Tuning a minibinder against a Tat pathway signal protein

The target was a Tat pathway signal protein from Alphaproteobacteria, possibly a single domain of it. Its binding site lay mostly on beta strands, which offered exposed backbone, nonpolar side chains and neighbouring arginines.

Target sequence: MCLGALPLGASAAPASAGAPITLQLNKLEPLSEGGPGCRVFFVVSNPDATAIQQFTLDLVLFGTNGVIARRLALDLGPLSSRKTSVRLFDLKGLPCDDIGQVLVNGVLACQTGAESQTSQITANEQRQACLDRLGLSSLAKASLTK

Starting binder, 64 residues: QDPDGAGPFELEPREEFIAFLRRQIERARRGQKPSASLRNFASAYEAGTDDEEIKRLIRELLAQ

Folding the sequences together gives this model.
């Protein structure tokens, strides 16, 4: 008879990435001057020992009706090692209550510190790796997804 | 004034994005060089787009 039980230690560990770069949609604050608009607050955290020199996102904002309202390139970087930072920007002509979902559609630029950068890795592979490491959350009414 | 901004950069509608790129080229020709932030964004966008007119404008901008 073959072995009836496998050792518990033979289970493959799940693939483990380093600690995620986190991006939180923290607050949507109505603009009080200049007509309808929304101030967007992001909290971004780099838990790694390696700084991120460039981190630019392609963001798609969906209205609460599910229709695309905006598409933006947003630069989050540079992100120092082990630092949490607040990034904010204003959306003119788009009230906060009209924003239903923020999609991280992709990473347009991502360059980690000199130790991580090689001329052998394509820019696309670097961008995909940064997207894969990106953990998302929202404390606002709008969702933040990738 | 430094209207090149650090972003966010509006990517749509297409004609507004093209108009933005043309304004940045014109500013650069008058001696106001694109910021590092704009150059980094433009370079990354060119690599990822199939739009030949936008690619041409970005190449012109980055040549400044």
């Amino acid at each position: 008879m073959c072995l009836g039980a496998l050792p518990l230690g033979a289970s493959a560990a799940p693939a483990s990435a380093g600690a995620p770069i986190t991006l939180q949609l923290n607050k949507l604050e109505p603009l009080s001057e200049g007509g309808p608009g929304c101030r967007v607050f992001f909290v971004v955290s780099n838990p790694d020992a390696t700084a991120i020199q460039q981190f630019t996102l392609d963001l798609v904002l969906f209205g609460t009706n599910g229709v695309i309202a905006r598409r933006l390139a947003l630069d989050l970087g540079p992100l120092s090692s082990r630092k949490t930072s607040v990034r904010l920007f204003d959306l003119k002509g788009l009230p906060c209550d009209d924003i239903g979902q923020v999609l991280v559609n992709g990473v347009l630029a991502c360059q980690t510190g000199a130790e991580s950068q090689t001329s052998q890795i394509t820019a696309n592979e670097q961008r995909q790796a940064c997207l894969d490491r990106l953990g998302l959350s929202s404390l606002a009414k709008a969702s933040l997804t990738k | 004034q430094d209207p090149d901004g650090a972003g966010p950069f509006e990517l749509e509608p297409r004609e507004e994005f093209i108009a933005f790129l043309r304004r940045q080229i014109e500013r650069a020709r008058r001696g106001q060089k694109p910021s590092a932030s704009l150059r980094n964004f433009a370079s990354a966008y060119e690599a990822g787009t199939d739009d030949e007119e936008i690619k041409r404008l970005i190449r012109e901008l980055l040549a400044q």

All structures and outcomes were computed rather than measured, with effects on binding inferred from the modelled interfaces.

At the start, a binder loop ran along a target strand, its Phe9 and Leu11 making backbone hydrogen bonds with target Ala73 and Arg71. In the same loop, Glu10 and Glu12 formed salt bridges with target Arg70 and Arg71, while Pro8 rested on target Leu74 and Phe89. The binder's second helix added contacts through Asn40, Phe41 and Ala44. Each variant was made from, and compared with, the best design so far, called the incumbent.

Consider D4R. Relative to the starting design, predicted affinity was lowered. Binder Asp4 lay in the loop without a lasting target contact, and the arginine variant could not be placed reliably, so the contacts did not explain the loss.

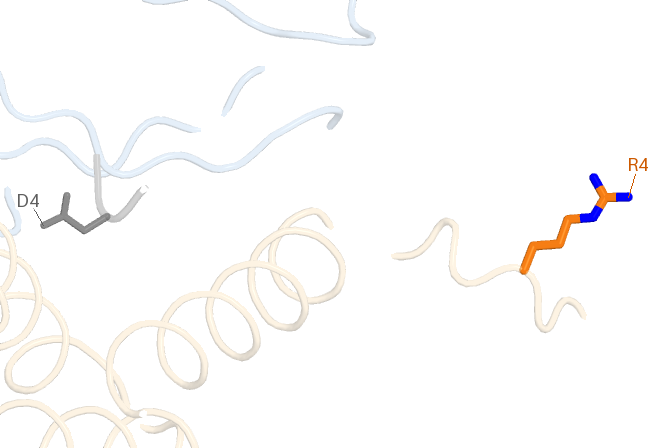
D4R laid onto the earlier pose, with the old side chain gray and the new one orange; target residues, blue in close-ups, are too distant to appear. Here and below, any dashes link polar atoms that lie close in one sampled model; the discussion ignores those that don't recur across predictions.

According to the prediction, E12L made the binder worse at holding the target. Glu12 had both lain against target Arg71 and paired with its charge. No dependable pose emerged with leucine, plausibly because a nonpolar side chain cannot replace a salt bridge.

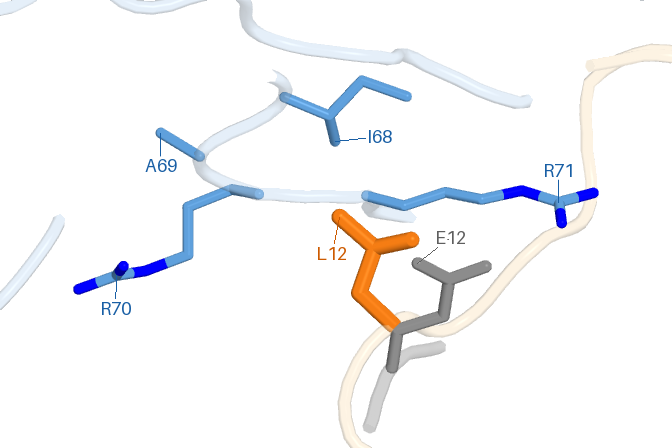
E12L overlaid on the earlier pose, near target Ile68, Ala69, Arg70 and Arg71.

When the binder underwent A6K, N40D and A44L, its complex was predicted to form less readily. Loop residue Ala6 had no regular partner, while on the helix Asn40 had touched target Gln54, and Ala44 target Leu108 and Ala109. The binding mode became uncertain, and the effects of new charge and added bulk could not be separated.

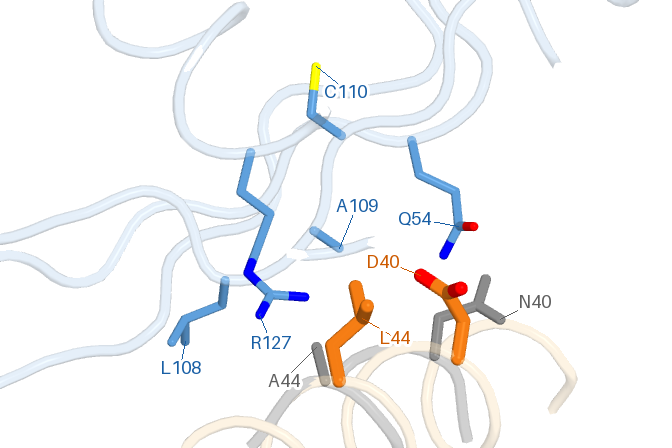
A44L and N40D on the earlier pose, with target Gln54, Leu108 and Ala109.

If L11D were tested, it would be expected to come out behind the incumbent. Besides its backbone bond, binder Leu11 had nestled against target Arg71, Leu72 and Ala73. Aspartate, which gave no clear placement, probably suited that surface poorly, being short, charged and costly to shield from water.

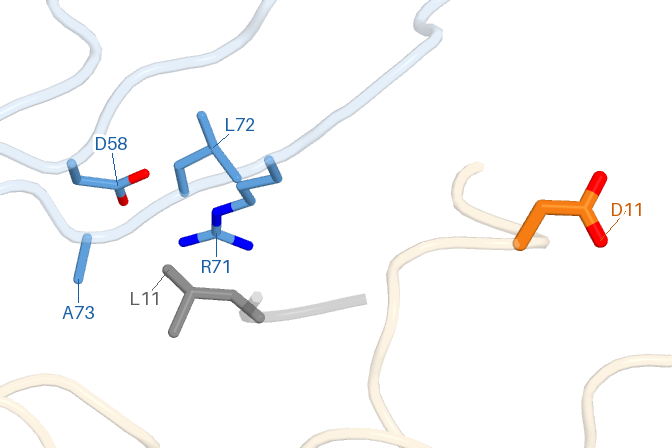
L11D on the earlier pose, among target Asp58, Arg71, Leu72 and Ala73.

Consider E10T. Predicted affinity was neither appreciably raised nor lowered. Loop residue Glu10 had paired with target Arg70 and leaned on Leu72, whereas threonine only grazed Arg71 and Leu72. The binder shifted: its Glu12 gained a backbone hydrogen bond with target Arg71, its Ser37 gained packing and a hydrogen bond with target Gln54, and its Phe41 left target Ala73. Gains apparently offset losses, and the substitution was not kept.

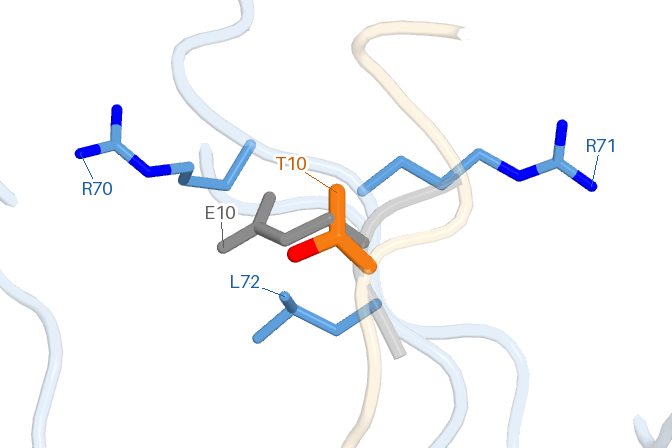
E10T beside target Arg70, Arg71 and Leu72.

According to the prediction, L11I weakened the binder's hold on the target. Isoleucine matches leucine in size and nonpolar character, but branches next to the backbone. The fit against target Arg71, Leu72 and Ala73 was no longer modelled with confidence, suggesting that shape mattered at this loop position.

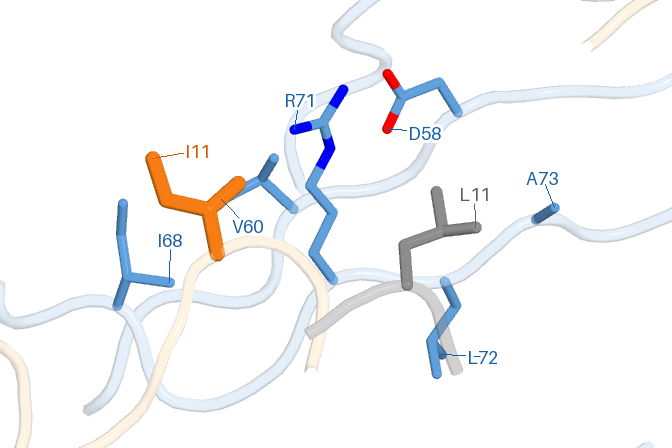
L11I on the earlier pose, with target Val60, Ile68, Arg71, Leu72 and Ala73.

With A44M, the complex was expected to form less readily. Binder Ala44 had set its methyl group against target Leu108 and Ala109. Methionine left the pose unresolved, perhaps because a long side chain kept the helix from approaching as closely.

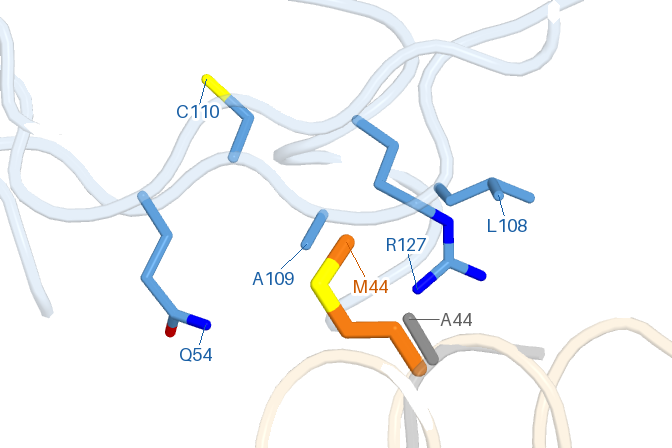
A44M on the earlier pose, facing target Leu108, Ala109 and Cys110.

In a test, N40Q would be predicted to fall behind the incumbent. Helix residue Asn40 had lain against target Gln54, and glutamine carries the same amide one carbon farther out. That reach may have spoiled the fit, though the model was too uncertain to show how.

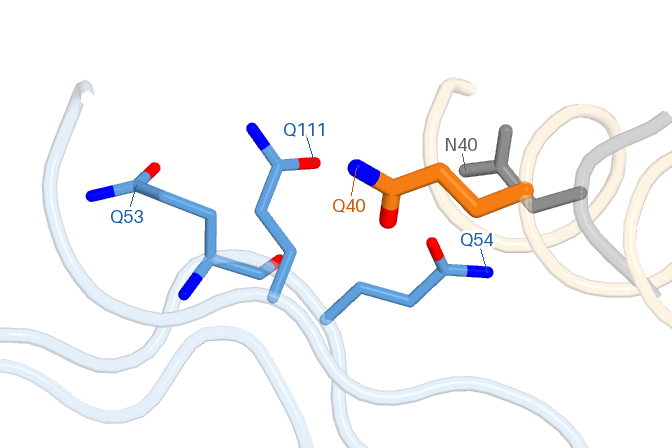
N40Q near target Gln53, Gln54 and Gln111.

Consider P8N. Relative to the incumbent, computed affinity was lowered. Binder Pro8 had presented its ring to target Leu74 and Phe89, while the asparagine variant found no convincing pose. Proline supplies a nonpolar surface and restrains a loop, and losing either property could have been responsible.

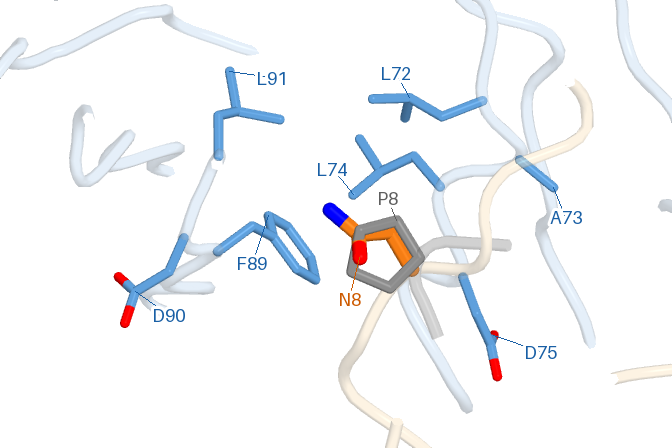
P8N with target Leu72, Leu74 and Phe89.

By the prediction, A44Q left the binder worse at holding the target. Alanine's contact with target Leu108 and Ala109 gave way to an ill-defined arrangement. Since polar glutamine and nonpolar methionine both lost ground, size seemed the likelier problem at this helix position.

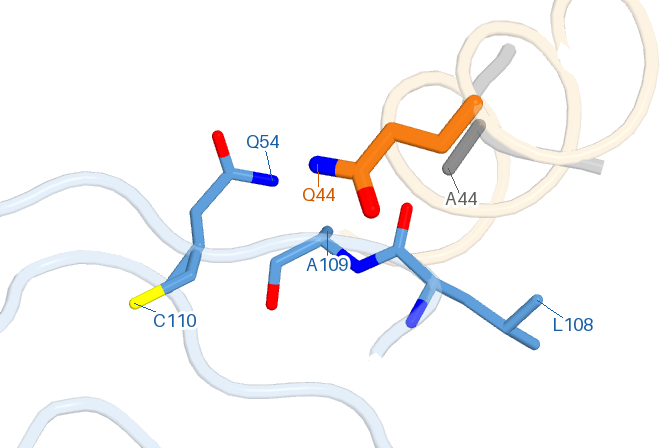
A44Q on the earlier pose, beside target Gln54, Leu108 and Ala109.

After F41L, the modelled complex formed less readily. Binder Phe41 had reached from the helix to target Ala73, and no trustworthy placement was found with leucine. The smaller side chain may have filled that space less well, or given the binder's own fold less support.

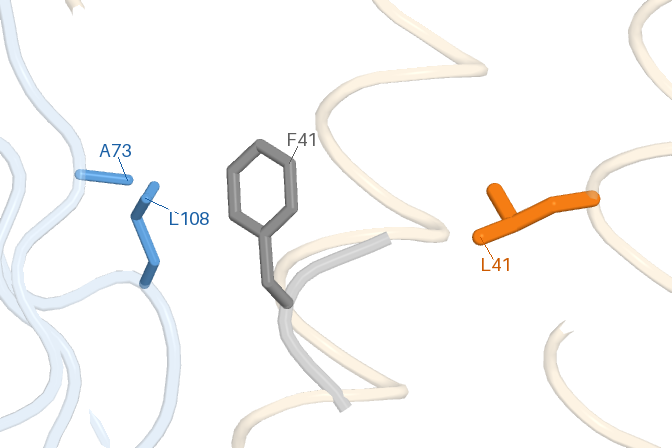
F41L on the earlier pose, near target Ala73 and Leu108.

If L11F, E12A and F41Y were tested together, they would be expected to trail the incumbent. They enlarged the loop residue lying over target Arg71, Leu72 and Ala73, removed the charge paired with Arg71, and added a hydroxyl to the ring touching Ala73. With the new pose in doubt, none could be singled out.

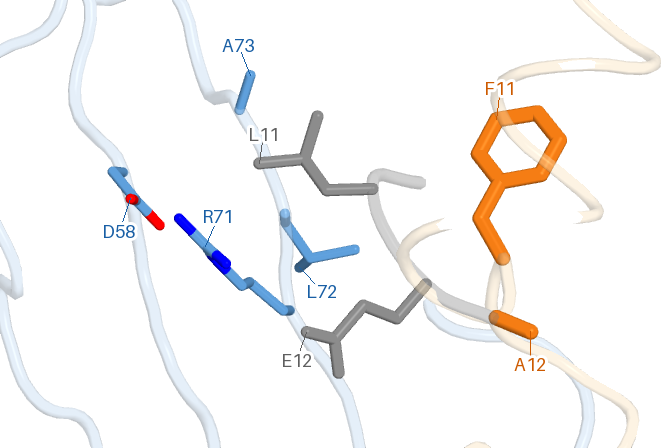
L11F and E12A on the earlier pose, with target Asp58, Arg71, Leu72 and Ala73.

Consider F41V. Predicted affinity was lowered, and the binder's position became unclear. Valine is much shorter than the phenylalanine that had met target Ala73, and it favors helices less. Taken with the leucine result, this suggested a preference for the large aromatic ring.

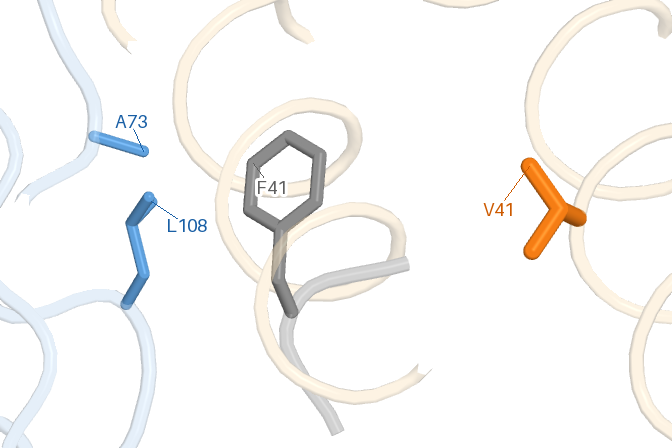
F41V on the earlier pose, opposite target Ala73 and Leu108.

According to the prediction, P3E, D4R and F9Y together made the binder better at holding the target, and this variant became the incumbent. Loop residues Pro3 and Asp4 had made no lasting contacts. Now Glu3 formed a backbone hydrogen bond with target Leu88, while Arg4 lay against Leu88 and formed a salt bridge with target Asp90, despite the like charge of target Arg39 nearby. Binder Tyr9 kept the backbone bond to target Ala73, and binder Ala6 gained one with target Asp75. Engaging more of the loop probably helped, but no single substitution could be credited. D4R alone had fared worse, a reminder that such a substitution can still belong to a favorable combination.

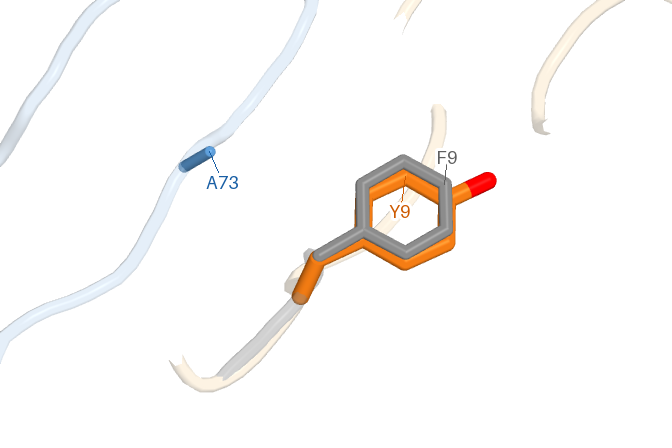
F9Y next to target Ala73.

When the new incumbent underwent R4P, P8A and E10D, its complex was predicted to form far less readily. These loop substitutions removed the arginine paired with target Asp90, took away the ring now resting on target Leu72 and Phe89, and shortened the acid reaching target Arg70. No reliable pose remained, and any of them could have contributed.

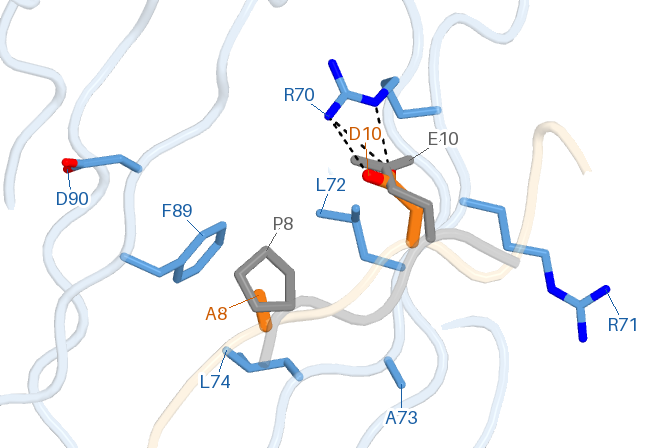
P8A and E10D with target Arg70, Leu72, Leu74 and Phe89.

If R4K, A6P and Y9F were tested, they would be expected to come out far behind the incumbent. Lysine kept the charge that had met target Asp90, and phenylalanine had earlier supported the backbone bond to target Ala73. Proline restricts the backbone and lacks an amide hydrogen, so it might have disturbed the loop where Ala6 bonded to target Asp75. This remained conjecture, since the substitutions came together and the pose was undetermined.

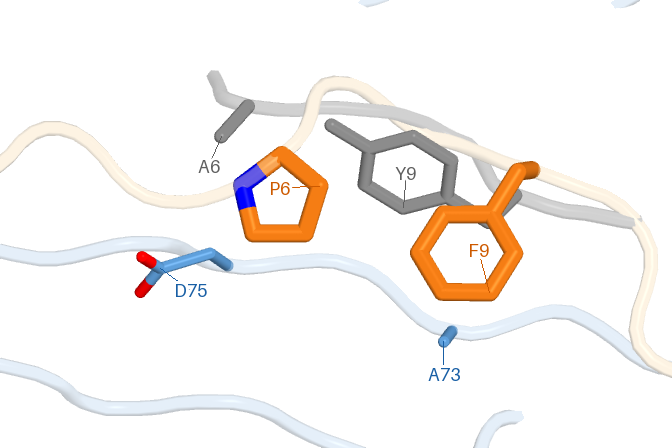
Y9F and A6P alongside target Ala73 and Asp75.

Consider G48T. Predicted affinity was greatly raised, and the substitution was carried forward. Gly48, in the binder's second helix, had no consistent target contact, whereas threonine settled against target Leu108 and Arg127. Binder Tyr45 also came to rest on Leu108, although the bond between binder Ala6 and target Asp75 was lost. Adding a side chain where there had been none probably broadened the helix's grip enough to outweigh that loss.

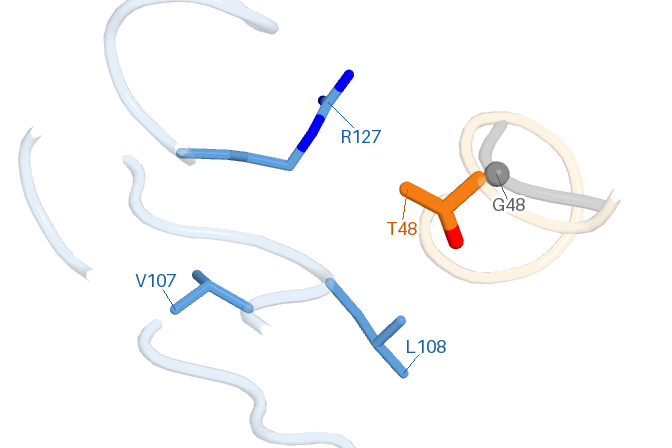
G48T with target Val107, Leu108 and Arg127.

According to the prediction, L11R, E12R and A44R made the binder far worse at holding the target. Binder Leu11 had fitted along the target strand, Glu12 had paired with target Arg71, and Ala44 had touched target Leu108. No credible pose was found with the arginines. Repulsion from Arg71 and crowding were both plausible, though their shares were unknown.

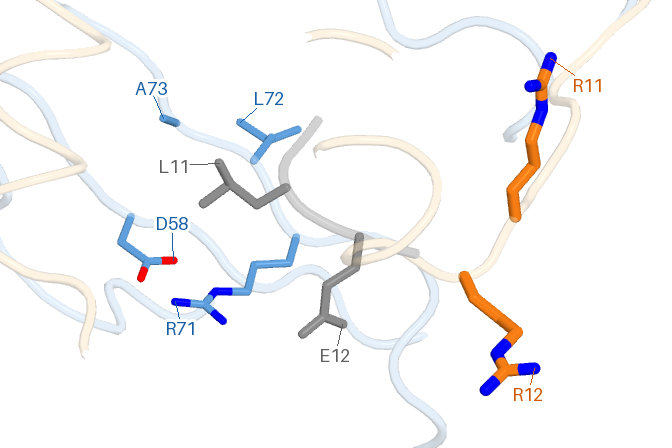
L11R and E12R on the earlier pose, near target Asp58, Arg71, Leu72 and Ala73.

The best design overall carried P3E, D4R, F9Y and G48T. It was predicted to bind far better than the start, with a confidently modelled interface.

Final sequence: QDERGAGPYELEPREEFIAFLRRQIERARRGQKPSASLRNFASAYEATTDDEEIKRLIRELLAQ

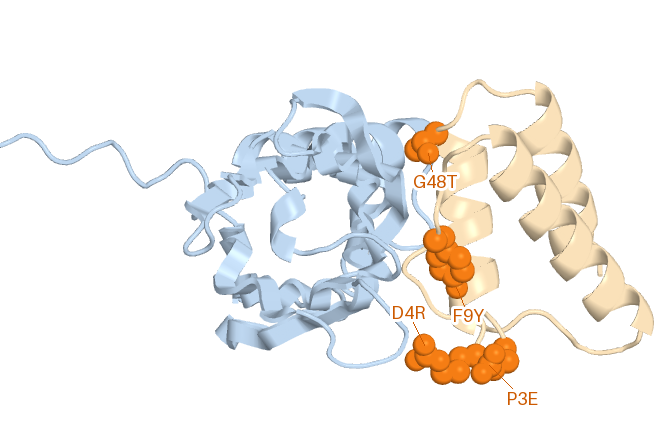
The final complex, with the target pale blue, the binder pale orange and the side chains that differ from the start as orange spheres.

For this target, the predictions favored a binder loop paired with the target strand, the backbones of positions 9 and 11 bonding to target Ala73 and Arg71. They favored proline at 8 against target Leu72 and Phe89, leucine at 11, and glutamate at 12 facing Arg71. Glutamate at 10 met target Arg70, although threonine did about as well in the starting design. Binder Glu3, Arg4 and Tyr9 were favored only as a group, and positions 3 and 4 were not among the final interface's steady contacts.

On the binder's helix, the predictions favored asparagine at 40 beside target Gln54, phenylalanine at 41 over target Ala73, and a patch of Ala44, Tyr45 and Thr48 around target Leu108. Threonine at 48, which also reached target Arg127, gave the only gain traced to a single substitution. The changes to avoid, by these predictions, were added bulk at 44, smaller aliphatic side chains at 41, a longer amide at 40, a different shape or charge at 11, and loss of the proline at 8 or the acid at 12.